# Design review of a nanobody against a DUF4406 domain-containing protein

Target sequence: MKKRVYIAGPMTGLPQFNYPAFNAAAQRLRALGFEVENPAENPDPKCGTWLGYMRLAIRQLVTCDVVALLPGWRGSRGARIERWLAGMLGFTVVLESAIQHGPEVFNG

Starting nanobody: QLQLVESGGGLVQAGGSMRLSCAASGSVSDRMFGWHRQAPGKQRELVAAIMDEETYYDDSVKGRFTISRDNTKNTVYLQMNSLKVEDTAVYYCARMFRKNIDKSYWGQGTQVTVSS

Predicted structure:
Amino acid sequence: MKKRVYIAGPMTGLPQFNYPAFNAAAQRLRALGFEVENPAENPDPKCGTWLGYMRLAIRQLVTCDVVALLPGWRGSRGARIERWLAGMLGFTVVLESAIQHGPEVFNG
Amino acid sequence: QLQLVESGGGLVQAGGSMRLSCAASGSVSDRMFGWHRQAPGKQRELVAAIMDEETYYDDSVKGRFTISRDNTKNTVYLQMNSLKVEDTAVYYCARMFRKNIDKSYWGQGTQVTVSS
């Protein structure tokens, strides 16, 4: 069942690291019935490095079936890597805003 | 313990330019660093941040300030152009984390004073 969604999008270049947008998307998708992996909910890695954040994100991503892209993802190296990897692994990749119905009618 | 030392502050005329430096006792590559400022009576505010090749700027400084780093010198810079009196503050370099900003490592600060 493809019911787990990973949220990808820009962070560093936006106010509050874009956490409000990530958290709003997670809340909305969970209300529709999805399981959601939201990187804005992750703890900081001990190393505190970009690679450390990316390794945590990739561990979450590979447990999911869907990548939901937030606005501005093209300008984020991390989001582009996640989208590319999801495509290579056969995920459904969609804009977050395009998900209008719960997992029972979502067959991407 | 990571040590951060700011330098380059001082007095400058409005419209002028200044570059702040933040010398770190450890690597600055692949880590998030930022410049914050605190004017008298105001809360400390994030001015600019850098992680990997991504940068953030507060709207009040966008287009005038540029954050950069030199990984070989373990130094982070803030180039400040077109300075305004409102930019007057103590500027702090910080080693930052995304989730728990309160665990940031801070320098001692460098005063920037912009006169009209």

The site on the DUF4406 domain-containing protein spanned a loop from M11 to F17, a stretch from A40 to Y53, and S76 and R77. The starting nanobody laid CDR3 along target D44 and G48, brought CDR1 against target F17, T49 and W50, and extended CDR2 from the first loop to target W50 and R77. Numbering is sequential along each chain and follows no antibody scheme. All structures and binding outcomes here were computed, and none was measured.

## The CDR2 and CDR3 contacts

Each mutant was compared with the template, the best design up to that point. The first combined D52P and Y56L in CDR2. Binder D52 had rested on target W50 and formed a salt bridge with R77, while binder Y56 had covered target G13, L14 and P15. The mutant showed much poorer predicted binding and could not be placed reliably on the target. Proline removed a charge and restricted the backbone, and leucine removed an aromatic face, but their effects could not be separated.

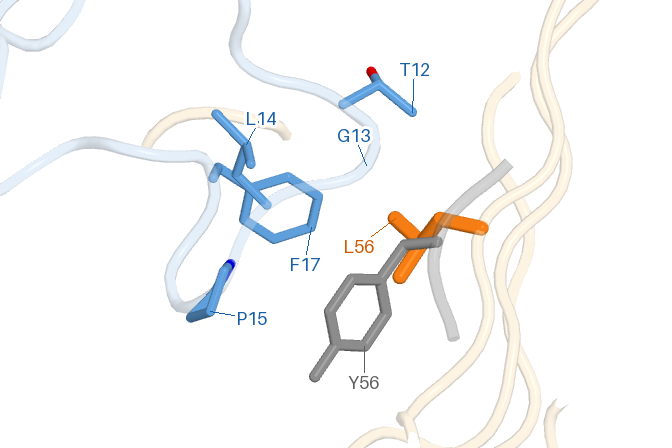
Y56L is shown with the old side chain in gray, the new one in orange, and target T12, G13, L14, P15 and F17 in blue. Only one of the repeated predictions is pictured each time, with dashes for its possible hydrogen bonds; a bond that most other predictions lack is treated as absent in the text.

R98F replaced a CDR3 arginine that lay against target M11 and Y53 and hydrogen bonded through its backbone to D44 and Y53. The predicted effect on binding was unfavorable. No dependable pose emerged, so the contacts offered no explanation, and the starting design remained the template.

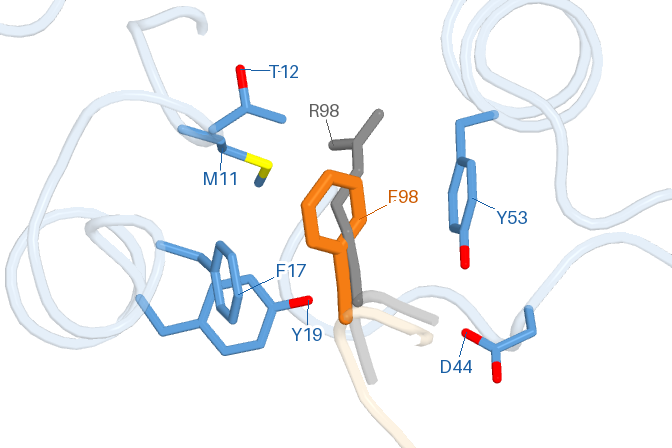
R98F is shown among target M11, T12, F17, Y19, D44 and Y53.

K99L altered the next residue, whose side chain had hydrogen bonded to the backbone of target A40 and whose own backbone had bonded to D44. Modelled affinity fell sharply, and the binder had no settled position. Leucine's side chain cannot donate a hydrogen bond, so the loss of the lysine amine was a likely cause.

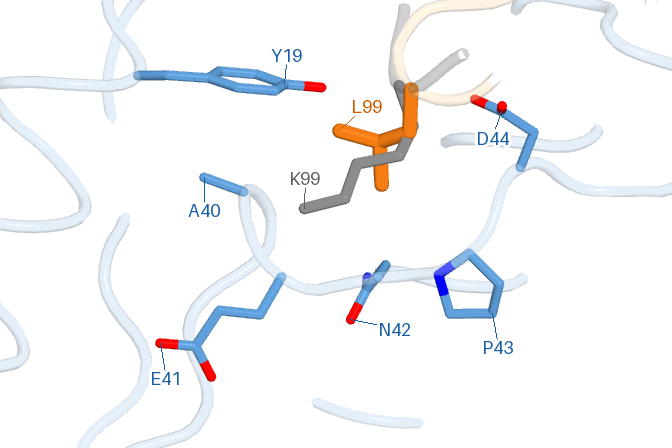
K99L is shown beside target Y19 and A40 through D44.

F97R put a charged residue where a CDR3 ring had pressed on target D44 and G48. Binding was predicted to be greatly weakened relative to the template, with no credible complex. Arginine might seem a natural partner for D44, but a flat, nonpolar ring probably suited this glycine-containing loop better.

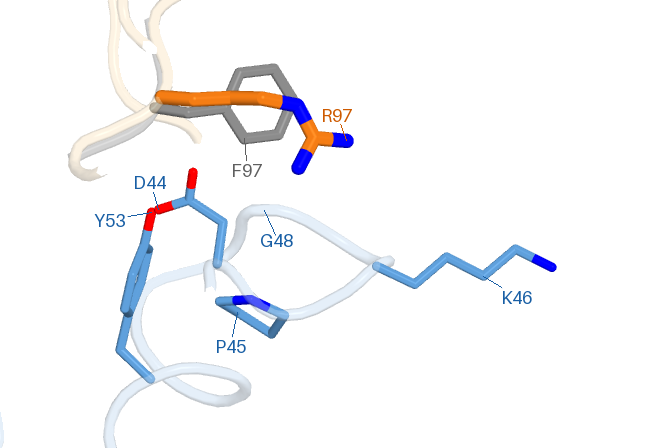
F97R is shown with target D44, P45, K46, G48 and Y53.

## Around target F17

M32L changed the CDR1 methionine that touched target F17. This mutant showed much better predicted binding and became the template. Leucine touched the same residue, so no new partner accounted for the gain. Being branched and less flexible than methionine, it may have fitted against the ring with less loss of freedom.

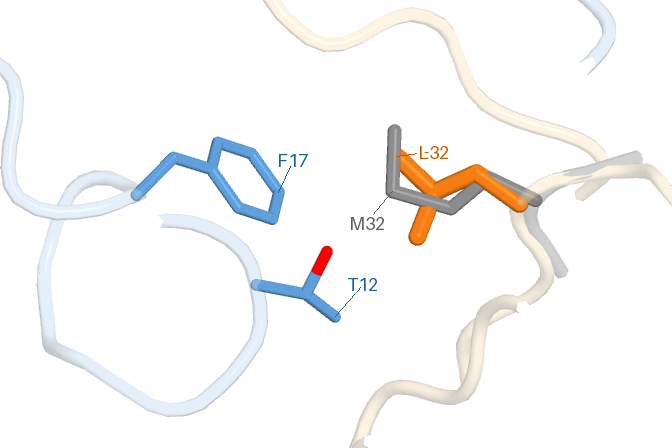
M32L is shown next to target T12 and F17.

R98F was then made on the L32 template, where the arginine contacted target M11, F17 and Y53, hydrogen bonded to T12, and made backbone bonds to D44 and Y53. The computed effect on binding was favorable, and the mutation was carried forward. F98 kept the backbone bonds and nestled among target T12, F17, Y19 and Y53. Binder L46 and A49 also came against target F17, and binder E54 gained a bond to the backbone of target R77. The same mutation had been unfavorable alongside M32, which suggested that L32 let the ring settle into this aromatic cluster.

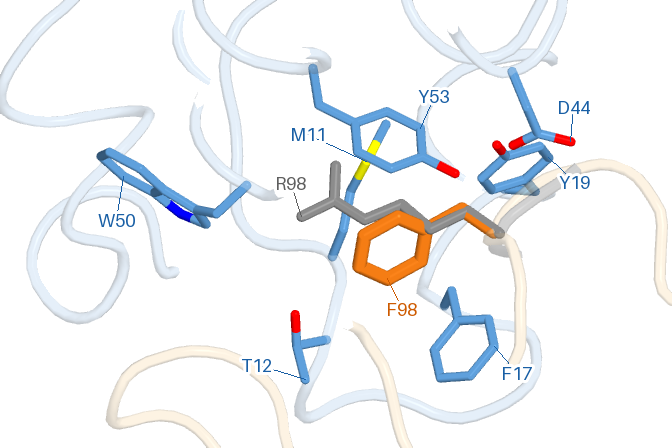
R98F is shown among target M11, T12, F17, Y19, D44, W50 and Y53.

## CDR1 near target T49

D30F replaced an aspartate that sat against target T49 and shared a backbone-to-backbone hydrogen bond with W50. Predicted affinity fell steeply, and no reliable pose was found. The ring may have crowded this close approach, or the missing carboxylate may have mattered.

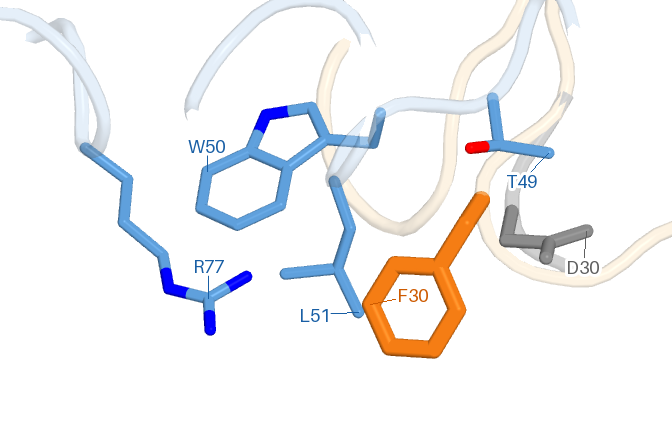
D30F is laid onto the earlier design's pose, with target T49, W50, L51 and R77.

S29F enlarged a neighboring residue that had no consistent contact with the target. Predicted binding was about unchanged, and the template stayed as it was. The phenylalanine found no steady partner either, although binder E54 picked up contact with target S76. Position 29 probably lay too far from the surface to contribute.

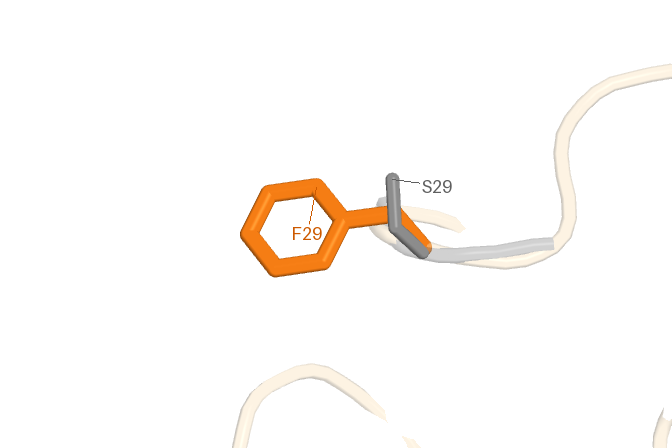
S29F is shown with no target residue close enough to be drawn.

R31S shortened an arginine that leaned on target T49. The mutant showed essentially unchanged binding in the model and was not kept. Serine only grazed target G48 and T49. Binder R95 lost its bond to the backbone of target G48, while binder K99 gained one to the backbone of target E41. These shifts may have offset each other, or the arginine may have contributed little.

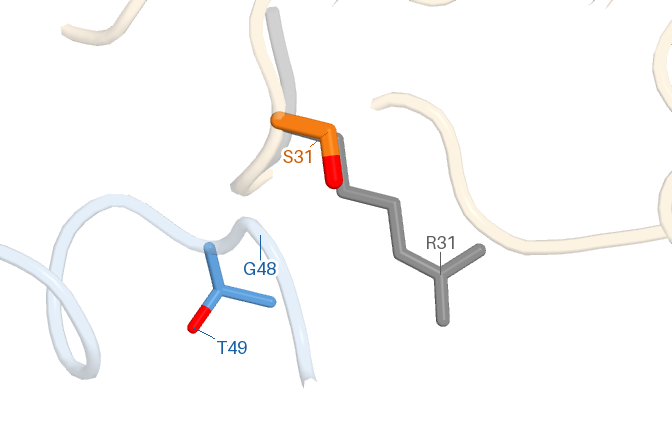
R31S is shown beside target G48 and T49.

## The CDR2 face and the CDR3 flank

Y56K exchanged the tyrosine lying over target G13, L14 and P15 for lysine. The predicted effect on binding was strongly unfavorable, leaving no trustworthy pose. Aromatic rings stack well on proline and on the exposed backbone around glycine, and a flexible, charged chain was probably a poor substitute.

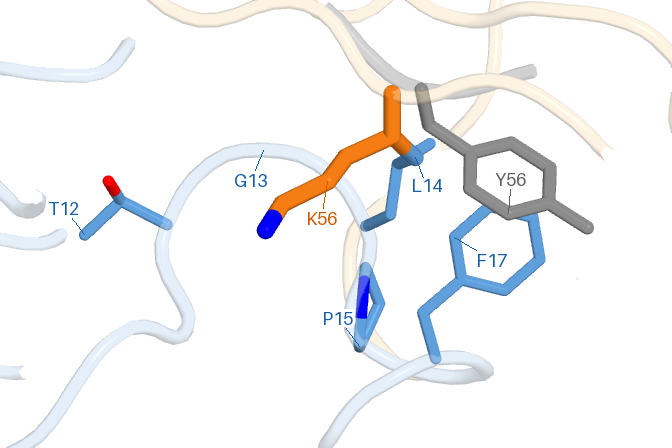
Y56K is shown against target T12 through P15 and F17.

E54Q and K99Y were made together. Binder E54 had touched target T12 and bonded to the backbone of R77, while binder K99 had touched target Y19 and bonded to A40 and D44. Expected affinity dropped far below the template's, and the complex was poorly defined. This agreed with a need for lysine at 99, although removing the charge at 54 could also have been responsible.

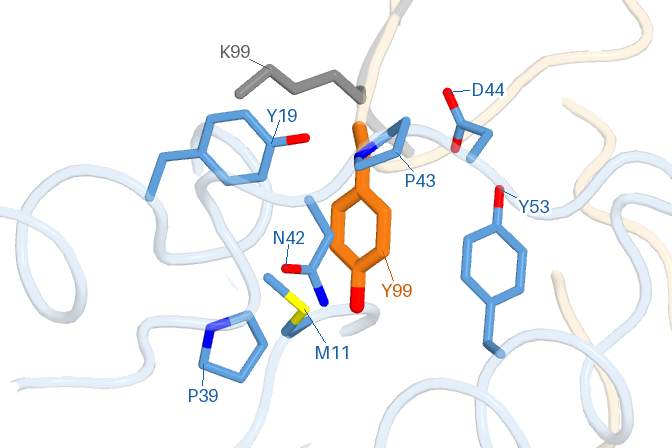
K99Y is shown with target M11, Y19, P39, N42, P43, D44 and Y53.

D52E was paired with K103L. Binder D52 had contacted target W50 and formed the salt bridge with R77, whereas binder K103 had only brushed target D44. Predicted binding improved, and the double mutant became the template. E52 stayed on W50 without the salt bridge, L103 settled against D44, and the bond from binder K99 moved from the backbone of target A40 to that of E41. Closer packing at 103 may have helped, but neither mutation was tested alone.

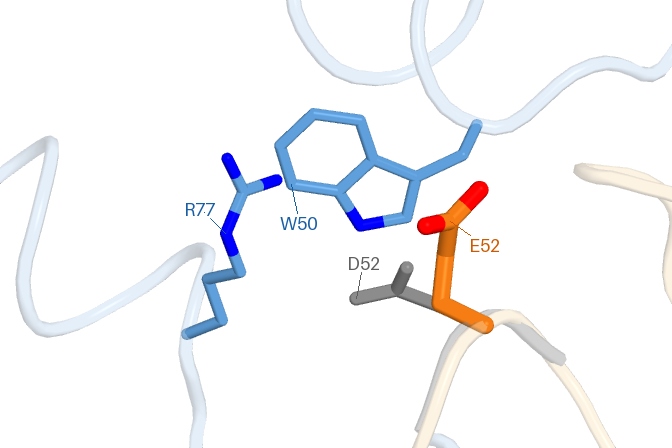
D52E is shown with target W50 and R77.

## Contacts with target F17, D44 and T49

L32T placed a small polar residue where leucine had met target F17. The mutant showed far poorer predicted binding and had no convincing pose. Together with the methionine comparison, this suggested that the position depended on both nonpolar reach and shape.

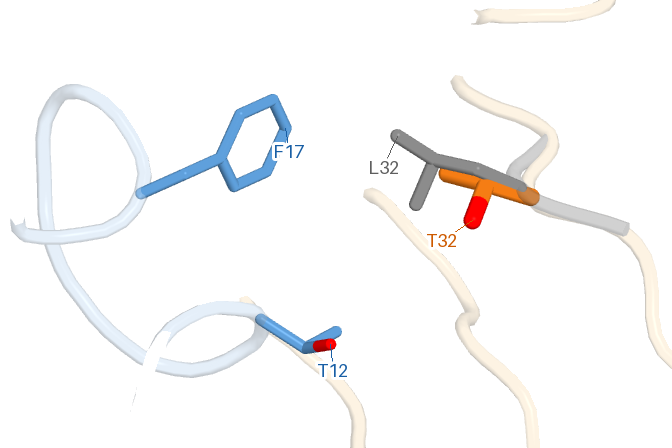
L32T is laid onto the earlier design's pose, with target T12 and F17.

L103H changed the leucine resting on target D44. The computed effect on binding was roughly neutral, so the template kept leucine. Histidine preserved the packing and added a hydrogen bond to D44, and binder K99 regained its bond to target A40. The new bonds may only have repaid the cost of taking polar groups out of water.

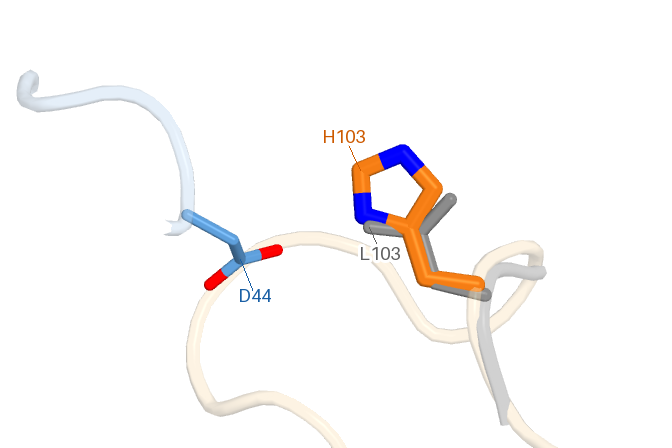
L103H is shown beside target D44.

D30M and Y56M replaced both the aspartate at target T49 and W50 and the tyrosine over target G13 to P15. Modelled affinity fell a long way, and the binder could not be positioned with confidence. Each position had already proved sensitive on its own, so either mutation could have caused the loss.

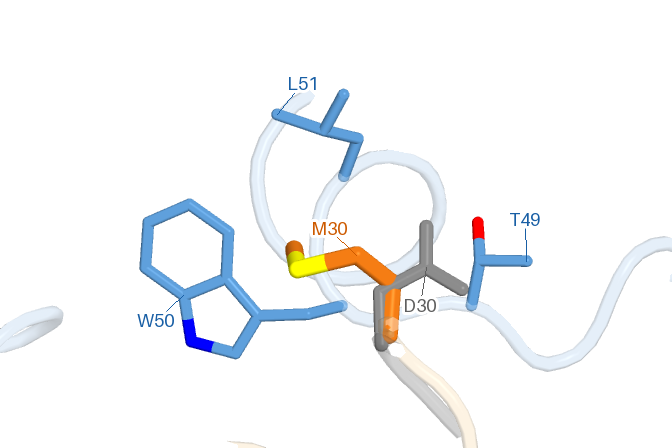
D30M is laid onto the earlier design's pose, with target T49, W50 and L51.

D30N swapped the same aspartate, still against target T49 and bonded to W50, for a neutral residue of similar size. Binding was predicted to be much weakened relative to the template. Asparagine kept the backbone bond to W50 but touched target L51 instead of T49, and binder E54 gained contact with target S76. Since bulk could not explain this loss, the negative charge probably mattered, perhaps by complementing the start of the target helix at W50.

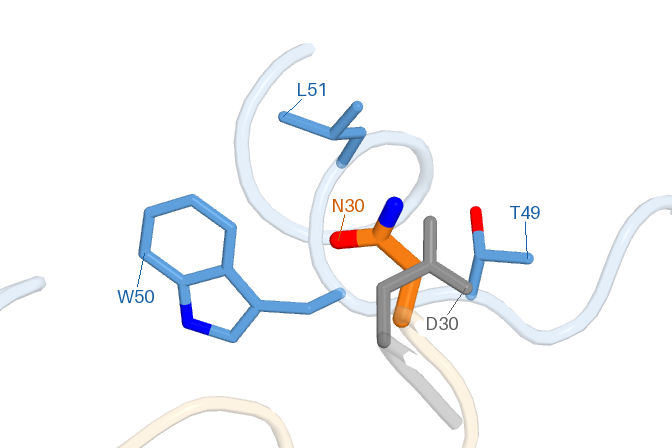
D30N is shown with target T49, W50 and L51.

## The whole interface

The best design carried M32L, D52E, R98F and K103L. It was predicted to bind far better than the start, and its interface was modelled with confidence.

Final nanobody: QLQLVESGGGLVQAGGSMRLSCAASGSVSDRLFGWHRQAPGKQRELVAAIMEEETYYDDSVKGRFTISRDNTKNTVYLQMNSLKVEDTAVYYCARMFFKNIDLSYWGQGTQVTVSS

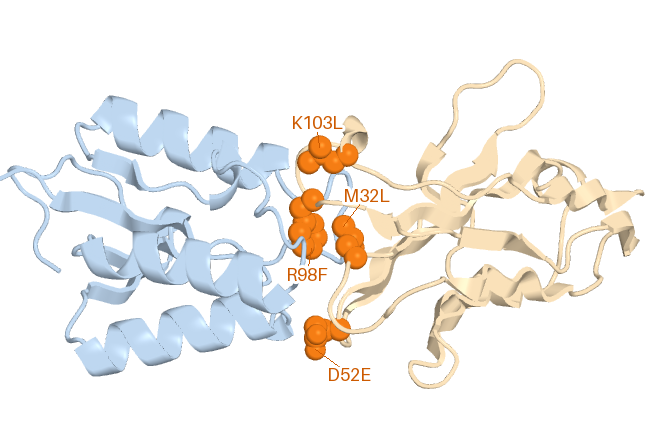
The final complex is shown with the target in pale blue, the binder in pale orange, and the side chains that differ from the start as orange spheres.

The predictions favored a nonpolar cluster around target F17, with leucine at binder position 32 and, once that was present, phenylalanine at 98. They also favored keeping aromatic rings on the target's loops, with binder Y56 over G13 to P15 and binder F97 over D44 and G48. The preferred charged residues were aspartate at 30, beside target T49 and W50, and lysine at 99, reaching the target backbone at A40 or E41. Backbone bonds from binder positions 98 to 100 held CDR3 against target D44.

Binder E52 and L103 were favored as a pair, even without the salt bridge to target R77, and histidine served about equally well at 103. Positions 29 and 31 tolerated the substitutions tried. The predictions argued against removing the charge at 30 or 99, replacing the rings at 56 or 97 with charged chains, and putting a small polar residue at 32.